A nanobody against the DNA glycosylase MutM

The starting design was a nanobody of 122 residues, set against formamidopyrimidine-DNA glycosylase MutM, a DNA repair enzyme, from Alphaproteobacteria. All structures and binding outcomes described here were computed rather than measured.

Target sequence: MPELPEVETVRRGLIPAMEGRRIISAQLRRKDLRFAFPDRMAERLTGTRVERLDRRAKYLLARLGSGETLLMHLGMSGRFSITADDLARQPGDFVYAPAANPAHDHVVLQLEGGATVTYNDPRRFGFMTLFETAQEASHPFLAPLGTSTEKFRTSCSKFSPTGMPS

Starting nanobody: EVQLQASGGGFVQPGGSLRLSCAASGATSNTIYMGWFRQAPGKEREFVSAILLEGGTSHYYADSVKGRFTISRDNSKNTVYLQMNSLRAEDTATYYCAWRVDTGGGRLELYWGQGTQVTVSS

Residues are numbered sequentially along each chain, without an antibody numbering scheme. The nanobody sat across the target's R22 to S25 strand and its E43 to R49 stretch, which runs from a helix through a short loop into another strand. CDR1 and CDR2 met the target around R22 and I24, while CDR3 reached from E43 to the loop at S66. The binder's framework took part too, with F37 against target T46, F47 and Y60 against I24, and W112 against E43. Each variant was built on the best design so far, called the reference, and compared with it.

The first variant was M34Q/R107K/L108S. M34, in CDR1, had no steady contact with the target. In CDR3, R107 hydrogen-bonded to the backbone of target S66, lay against G67 and formed a salt bridge with E132, while L108 only grazed R22, G47, G65 and S66. Predicted binding strength was higher than for the starting design, and the variant became the reference. Q34 also made no steady contact, and K107 and S108 merely brushed the loop around target G65. Elsewhere, binder L52 gained packing on target I24, and binder R100 lost its hydrogen bond to the E43 backbone. These contacts did not readily explain the gain, and no single swap could be credited.

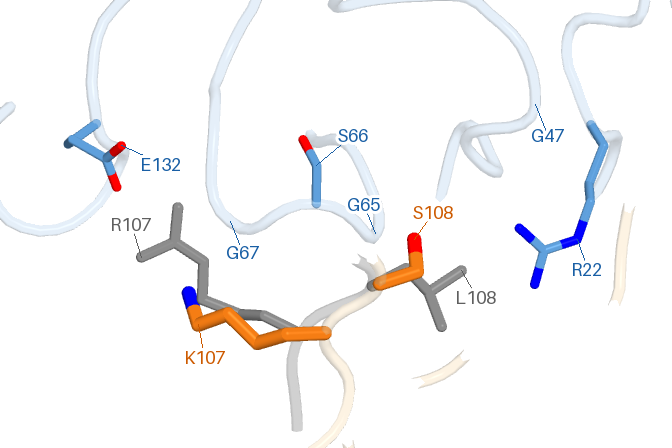
R107K and L108S near target G65, S66, G67 and E132, with old side chains in gray, new ones in orange and target residues in blue. In every panel, a dashed line is a polar contact in that particular model; the description keeps to bonds found in a majority of the models.

Y33W changed a CDR1 tyrosine that hydrogen-bonded to the backbone of target I24 and packed against I24, T46 and G47. With this swap, contact with the target was expected to weaken greatly. The variant could not be placed with confidence, so its new contacts were unknown. Tryptophan is aromatic but bulkier and has no hydroxyl, so it probably could not reproduce the tyrosine's fit and hydrogen bond.

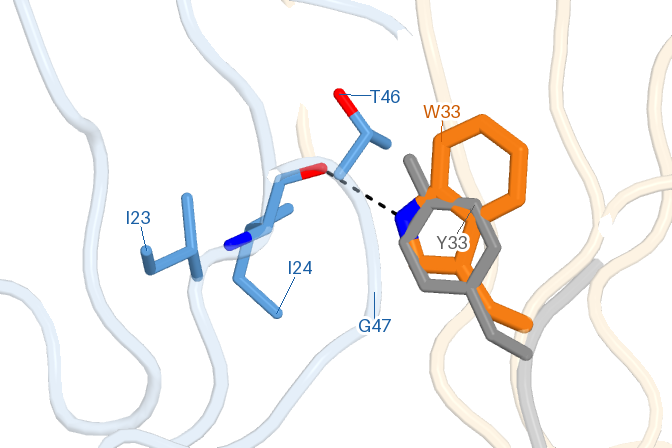
Y33W beside target I23, I24, T46 and G47.

R100H altered a CDR3 arginine that, in the reference, hydrogen-bonded to the backbone of target T46 and rested on G47 and T48. Here predicted binding got much worse, and no reliable pose emerged. Arginine carries hydrogen-bond donors at the end of a long, flexible chain, which suits exposed backbone carbonyls. Histidine, shorter and mostly uncharged, may have been unable to reach them.

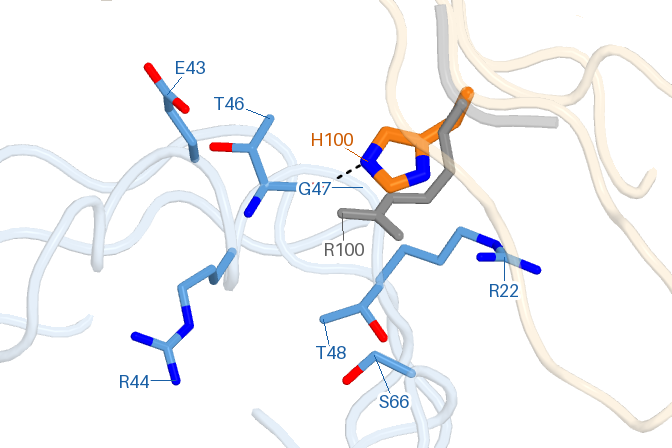
R100H with target E43, R44, T46, G47 and T48.

V101I/T103I changed two CDR3 residues, neither in steady contact with the target. Applied to the reference, the pair favored binding in the prediction, and both swaps were carried forward. The isoleucines made no steady contact either, so the interface offered no explanation. They may have helped the loop hold its shape, but their separate effects were unknown.

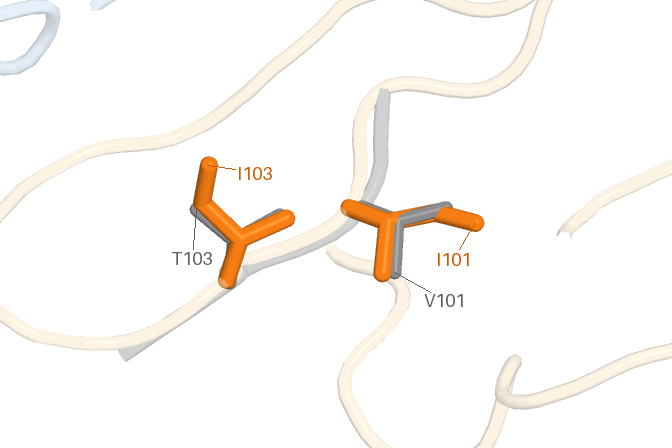
V101I and T103I, with no target residue close enough to be drawn.

Y33S/R100H replaced both the tyrosine bonded to the target's I24 backbone and the arginine bonded to its T46 backbone. The predicted affinity came out sharply down, with no trustworthy placement on the target. Serine keeps a hydroxyl but lacks the ring that holds it out toward the target. R100H had already been very costly alone, however, so this variant said little about serine itself.

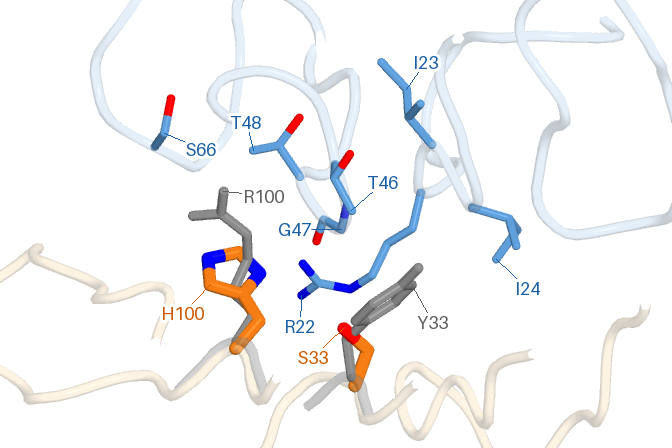
Y33S and R100H laid onto the earlier design's pose, near target I24, T46, G47 and T48.

Y33L put an aliphatic side chain in place of the ring that spanned target I24, T46 and G47. When it was introduced, the modelled complex was far weaker. L33 still packed on I24, but the backbone hydrogen bond and the contacts with T46 and G47 were gone, and binder L52 lost its packing on target R22. Hydrophobicity alone was apparently not enough, as leucine neither bridged the two target segments nor offered a donor.

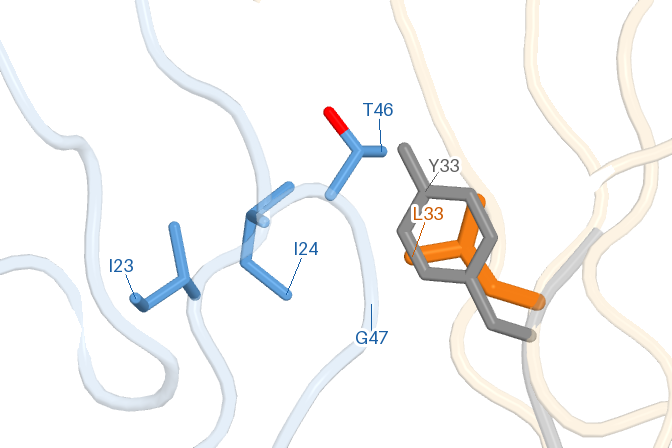
Y33L among target I23, I24, T46 and G47.

R100G removed the side chain that lay over target G47 and T48 and bonded to the T46 backbone. Predicted binding strength was far lower than for the reference, and the pose was uncertain. Glycine offers no side-chain contacts and can loosen a loop. Since both a ring and the absence of a side chain fared badly here, the likely common cause was the loss of arginine's reach and donors.

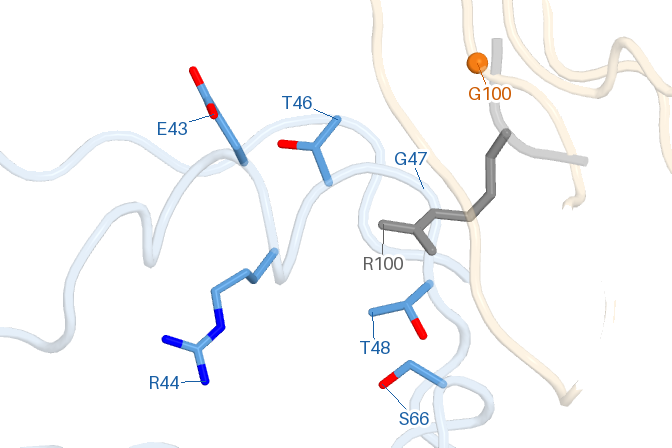
R100G near target E43, R44, T46, G47 and T48.

The next variant was L52I/R100Q/S108D. L52, in CDR2, packed against target R22, I24 and E112, R100 held the T46 backbone, and S108 lightly touched G65 and S66. With these swaps, contact with the target was expected to weaken severely. No dependable pose was found. Glutamine can donate hydrogen bonds but is shorter than arginine and neutral, which might account for the drop, although the other swaps could have contributed.

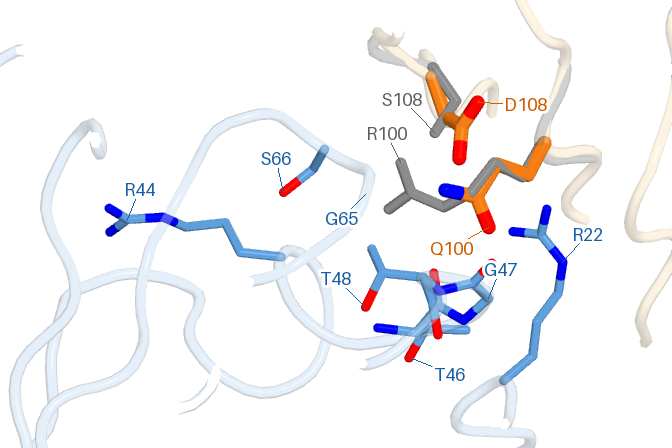
R100Q and S108D laid onto the earlier design's pose, near target T46, G47, T48, G65 and S66.

Y33I/K107L made two positions aliphatic: the tyrosine on target I24, T46 and G47, and the lysine that skimmed G65 and S66. For this pair, predicted binding got far worse, and the nanobody could not be positioned reliably. Isoleucine, like leucine, lacks the ring and hydroxyl and was the likelier cause, but the lysine's share could not be separated.

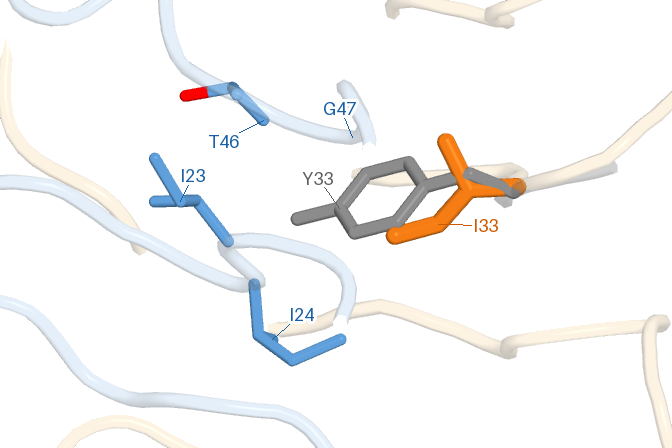
Y33I next to target I23, I24, T46 and G47.

L52I/R100S/L110Y changed the leucine on target R22, I24 and E112, the arginine on the T46 backbone, and a CDR3 leucine packed against E43 and T46. Applied to the reference, the combination strongly disfavored binding in the prediction and left the pose in doubt. Serine was probably too short to stand in for arginine. With R100 gone, little could be concluded about I52 or Y110.

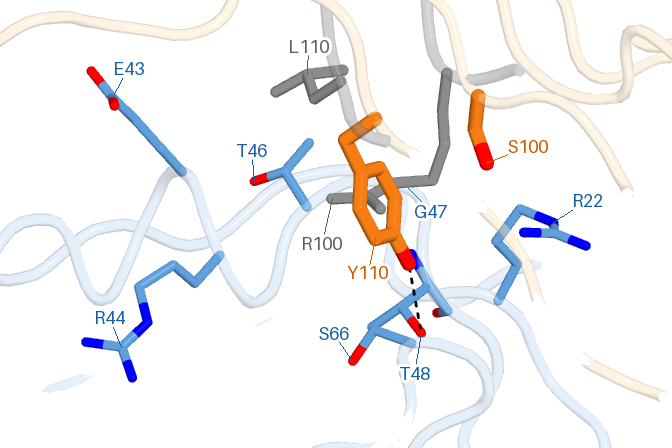
R100S and L110Y near target E43, R44, T46, G47 and T48.

Y33F/G106N/L110M took the hydroxyl off the tyrosine bonded to target I24, added a side chain to a CDR3 glycine that grazed G65, and replaced the leucine on E43 and T46. Computed affinity fell steeply. F33 kept the packing on I24, T46 and G47 but made no hydrogen bond. N106 only brushed target E51 and G65, and M110 kept T46 while losing E43. The result suggested that the hydroxyl mattered in addition to the ring, though the accompanying swaps left that unproven.

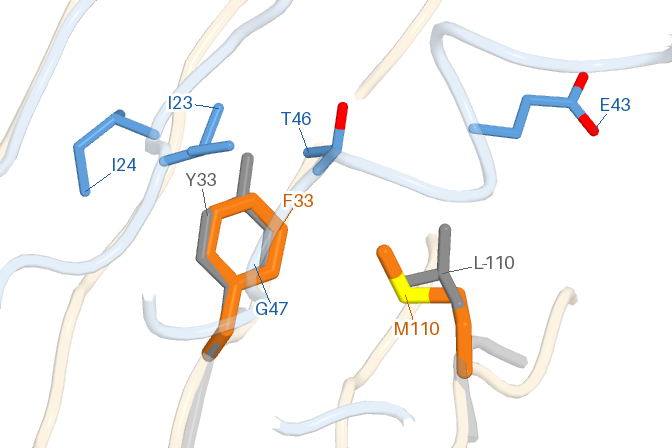
Y33F and L110M with target I24, E43, T46 and G47.

L52Y/R100H placed a larger, aromatic residue where leucine met target R22, I24 and E112, and again exchanged the arginine on the T46 backbone. When these were introduced, the predicted complex was much weaker and had no well-defined pose. The histidine alone could account for that, and nothing suggested that Y52 compensated.

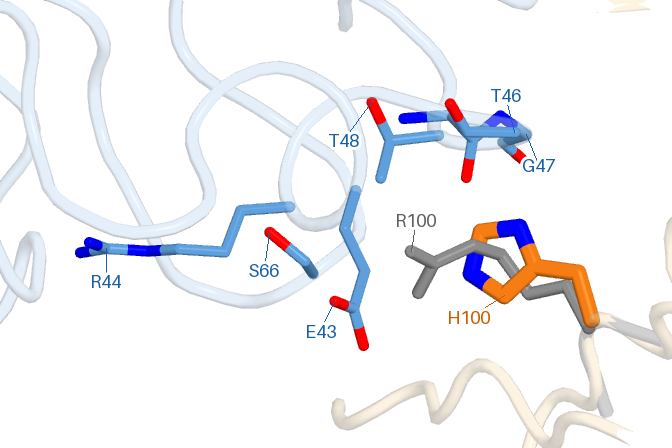
R100H laid onto the earlier design's pose, by target T46, G47 and T48.

A50G removed a methyl group from a CDR2 residue that made only glancing contact with target I24. Predicted binding strength was well below that of the reference, a large drop. G50 had no steady target contact, but so faint a loss hardly explained the outcome. The alanine may have stiffened its strand or supported neighboring binder side chains around I24.

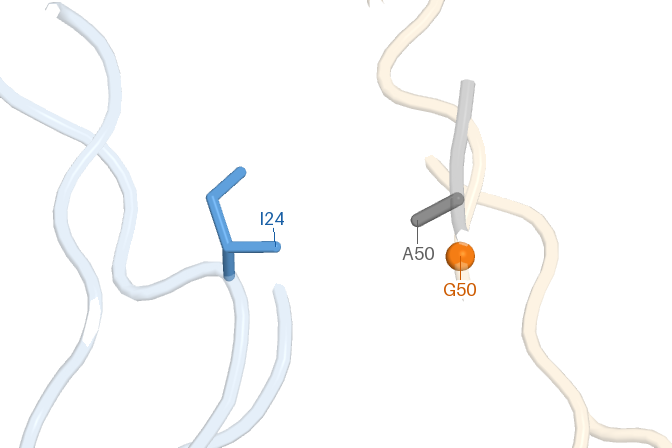
A50G opposite target I24.

R100L/G106N changed the arginine lying along target T46 to T48 and the glycine beside G65. With this pair, contact with the target was expected to weaken drastically, and no pose could be trusted. Leucine can pack, but its side chain cannot hydrogen-bond to a backbone. That fitted the other results at this position, although G106N was not tested alone and might have added to the loss.

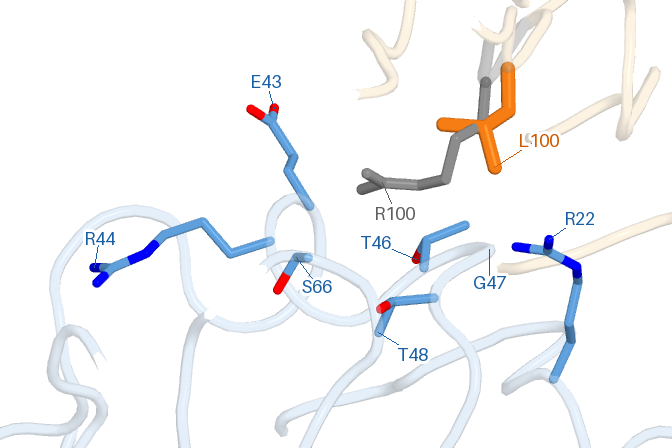
R100L near target E43, R44, T46, G47 and T48.

E54I replaced a CDR2 glutamate that formed salt bridges with target R22 and R49. Predicted binding got much worse with this swap, and the variant found no convincing placement. Isoleucine cannot pair with either arginine, so the likely cause was the loss of a negative charge facing a positive patch.

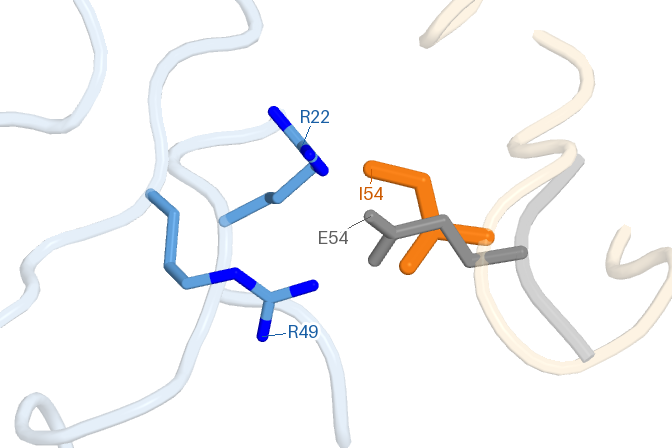
E54I laid onto the earlier design's pose, facing target R22 and R49.

I32Y enlarged a CDR1 residue that packed against target R22. Applied to the reference, it favored binding in the prediction and was kept. Y32 itself only brushed R22, and the gains appeared in CDR3. Binder R100 gained a hydrogen bond to the backbone of target R44, while binder G106 and S108 formed backbone-to-backbone hydrogen bonds with target G67 and S66, respectively. The tyrosine therefore seemed to act indirectly, perhaps by helping CDR3 settle against the target.

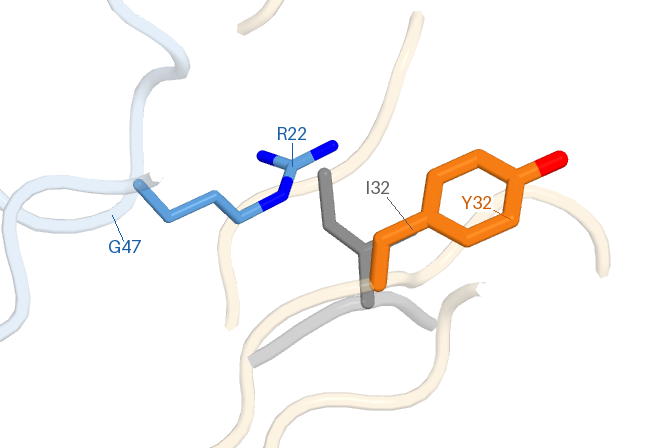
I32Y near target R22 and G47.

That variant was the best design overall. It carried I32Y/M34Q/V101I/T103I/R107K/L108S, had a confidently modelled interface, and was predicted to bind far better than the starting design.

Final nanobody: EVQLQASGGGFVQPGGSLRLSCAASGATSNTYYQGWFRQAPGKEREFVSAILLEGGTSHYYADSVKGRFTISRDNSKNTVYLQMNSLRAEDTATYYCAWRIDIGGGKSELYWGQGTQVTVSS

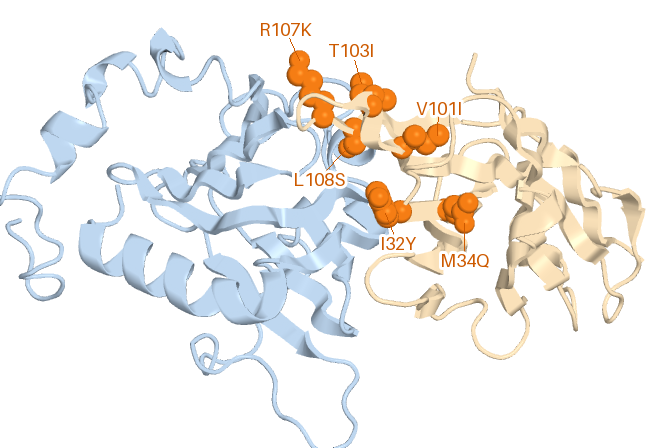
The whole final complex, with the target in pale blue, the binder in pale orange and side chains that differ from the start as orange spheres.

Taken together, the predictions favored a binder that read this target's exposed backbone and matched its charges. Three binder positions stood out. Position 33 called for tyrosine, with its ring across target I24, T46 and G47 and its hydroxyl available to the I24 backbone. Position 100 called for arginine, which in the final design bonded to the backbone of E43, R44 and T46. Position 54 favored an acidic side chain facing R22 and R49. Alanine was also preferred to glycine at position 50, despite its slight contact.

Around this core, binder F47, L52 and Y60 covered target I24, while F37, L110 and W112 packed on T46 or E43. Binder G106 and S108 paired with the backbone of target G67 and S66, and in the final design binder K107 and K66 formed salt bridges with target E132 and D85. None of these was tested alone, so their individual needs were less certain. The predictions argued against replacing Y33 or R100, even with similar residues, against a hydrophobic residue at 54, and against trimming A50. They favored keeping that core and exploring the loop positions around it, where the retained swaps made little direct contact and may have improved how the loops sat.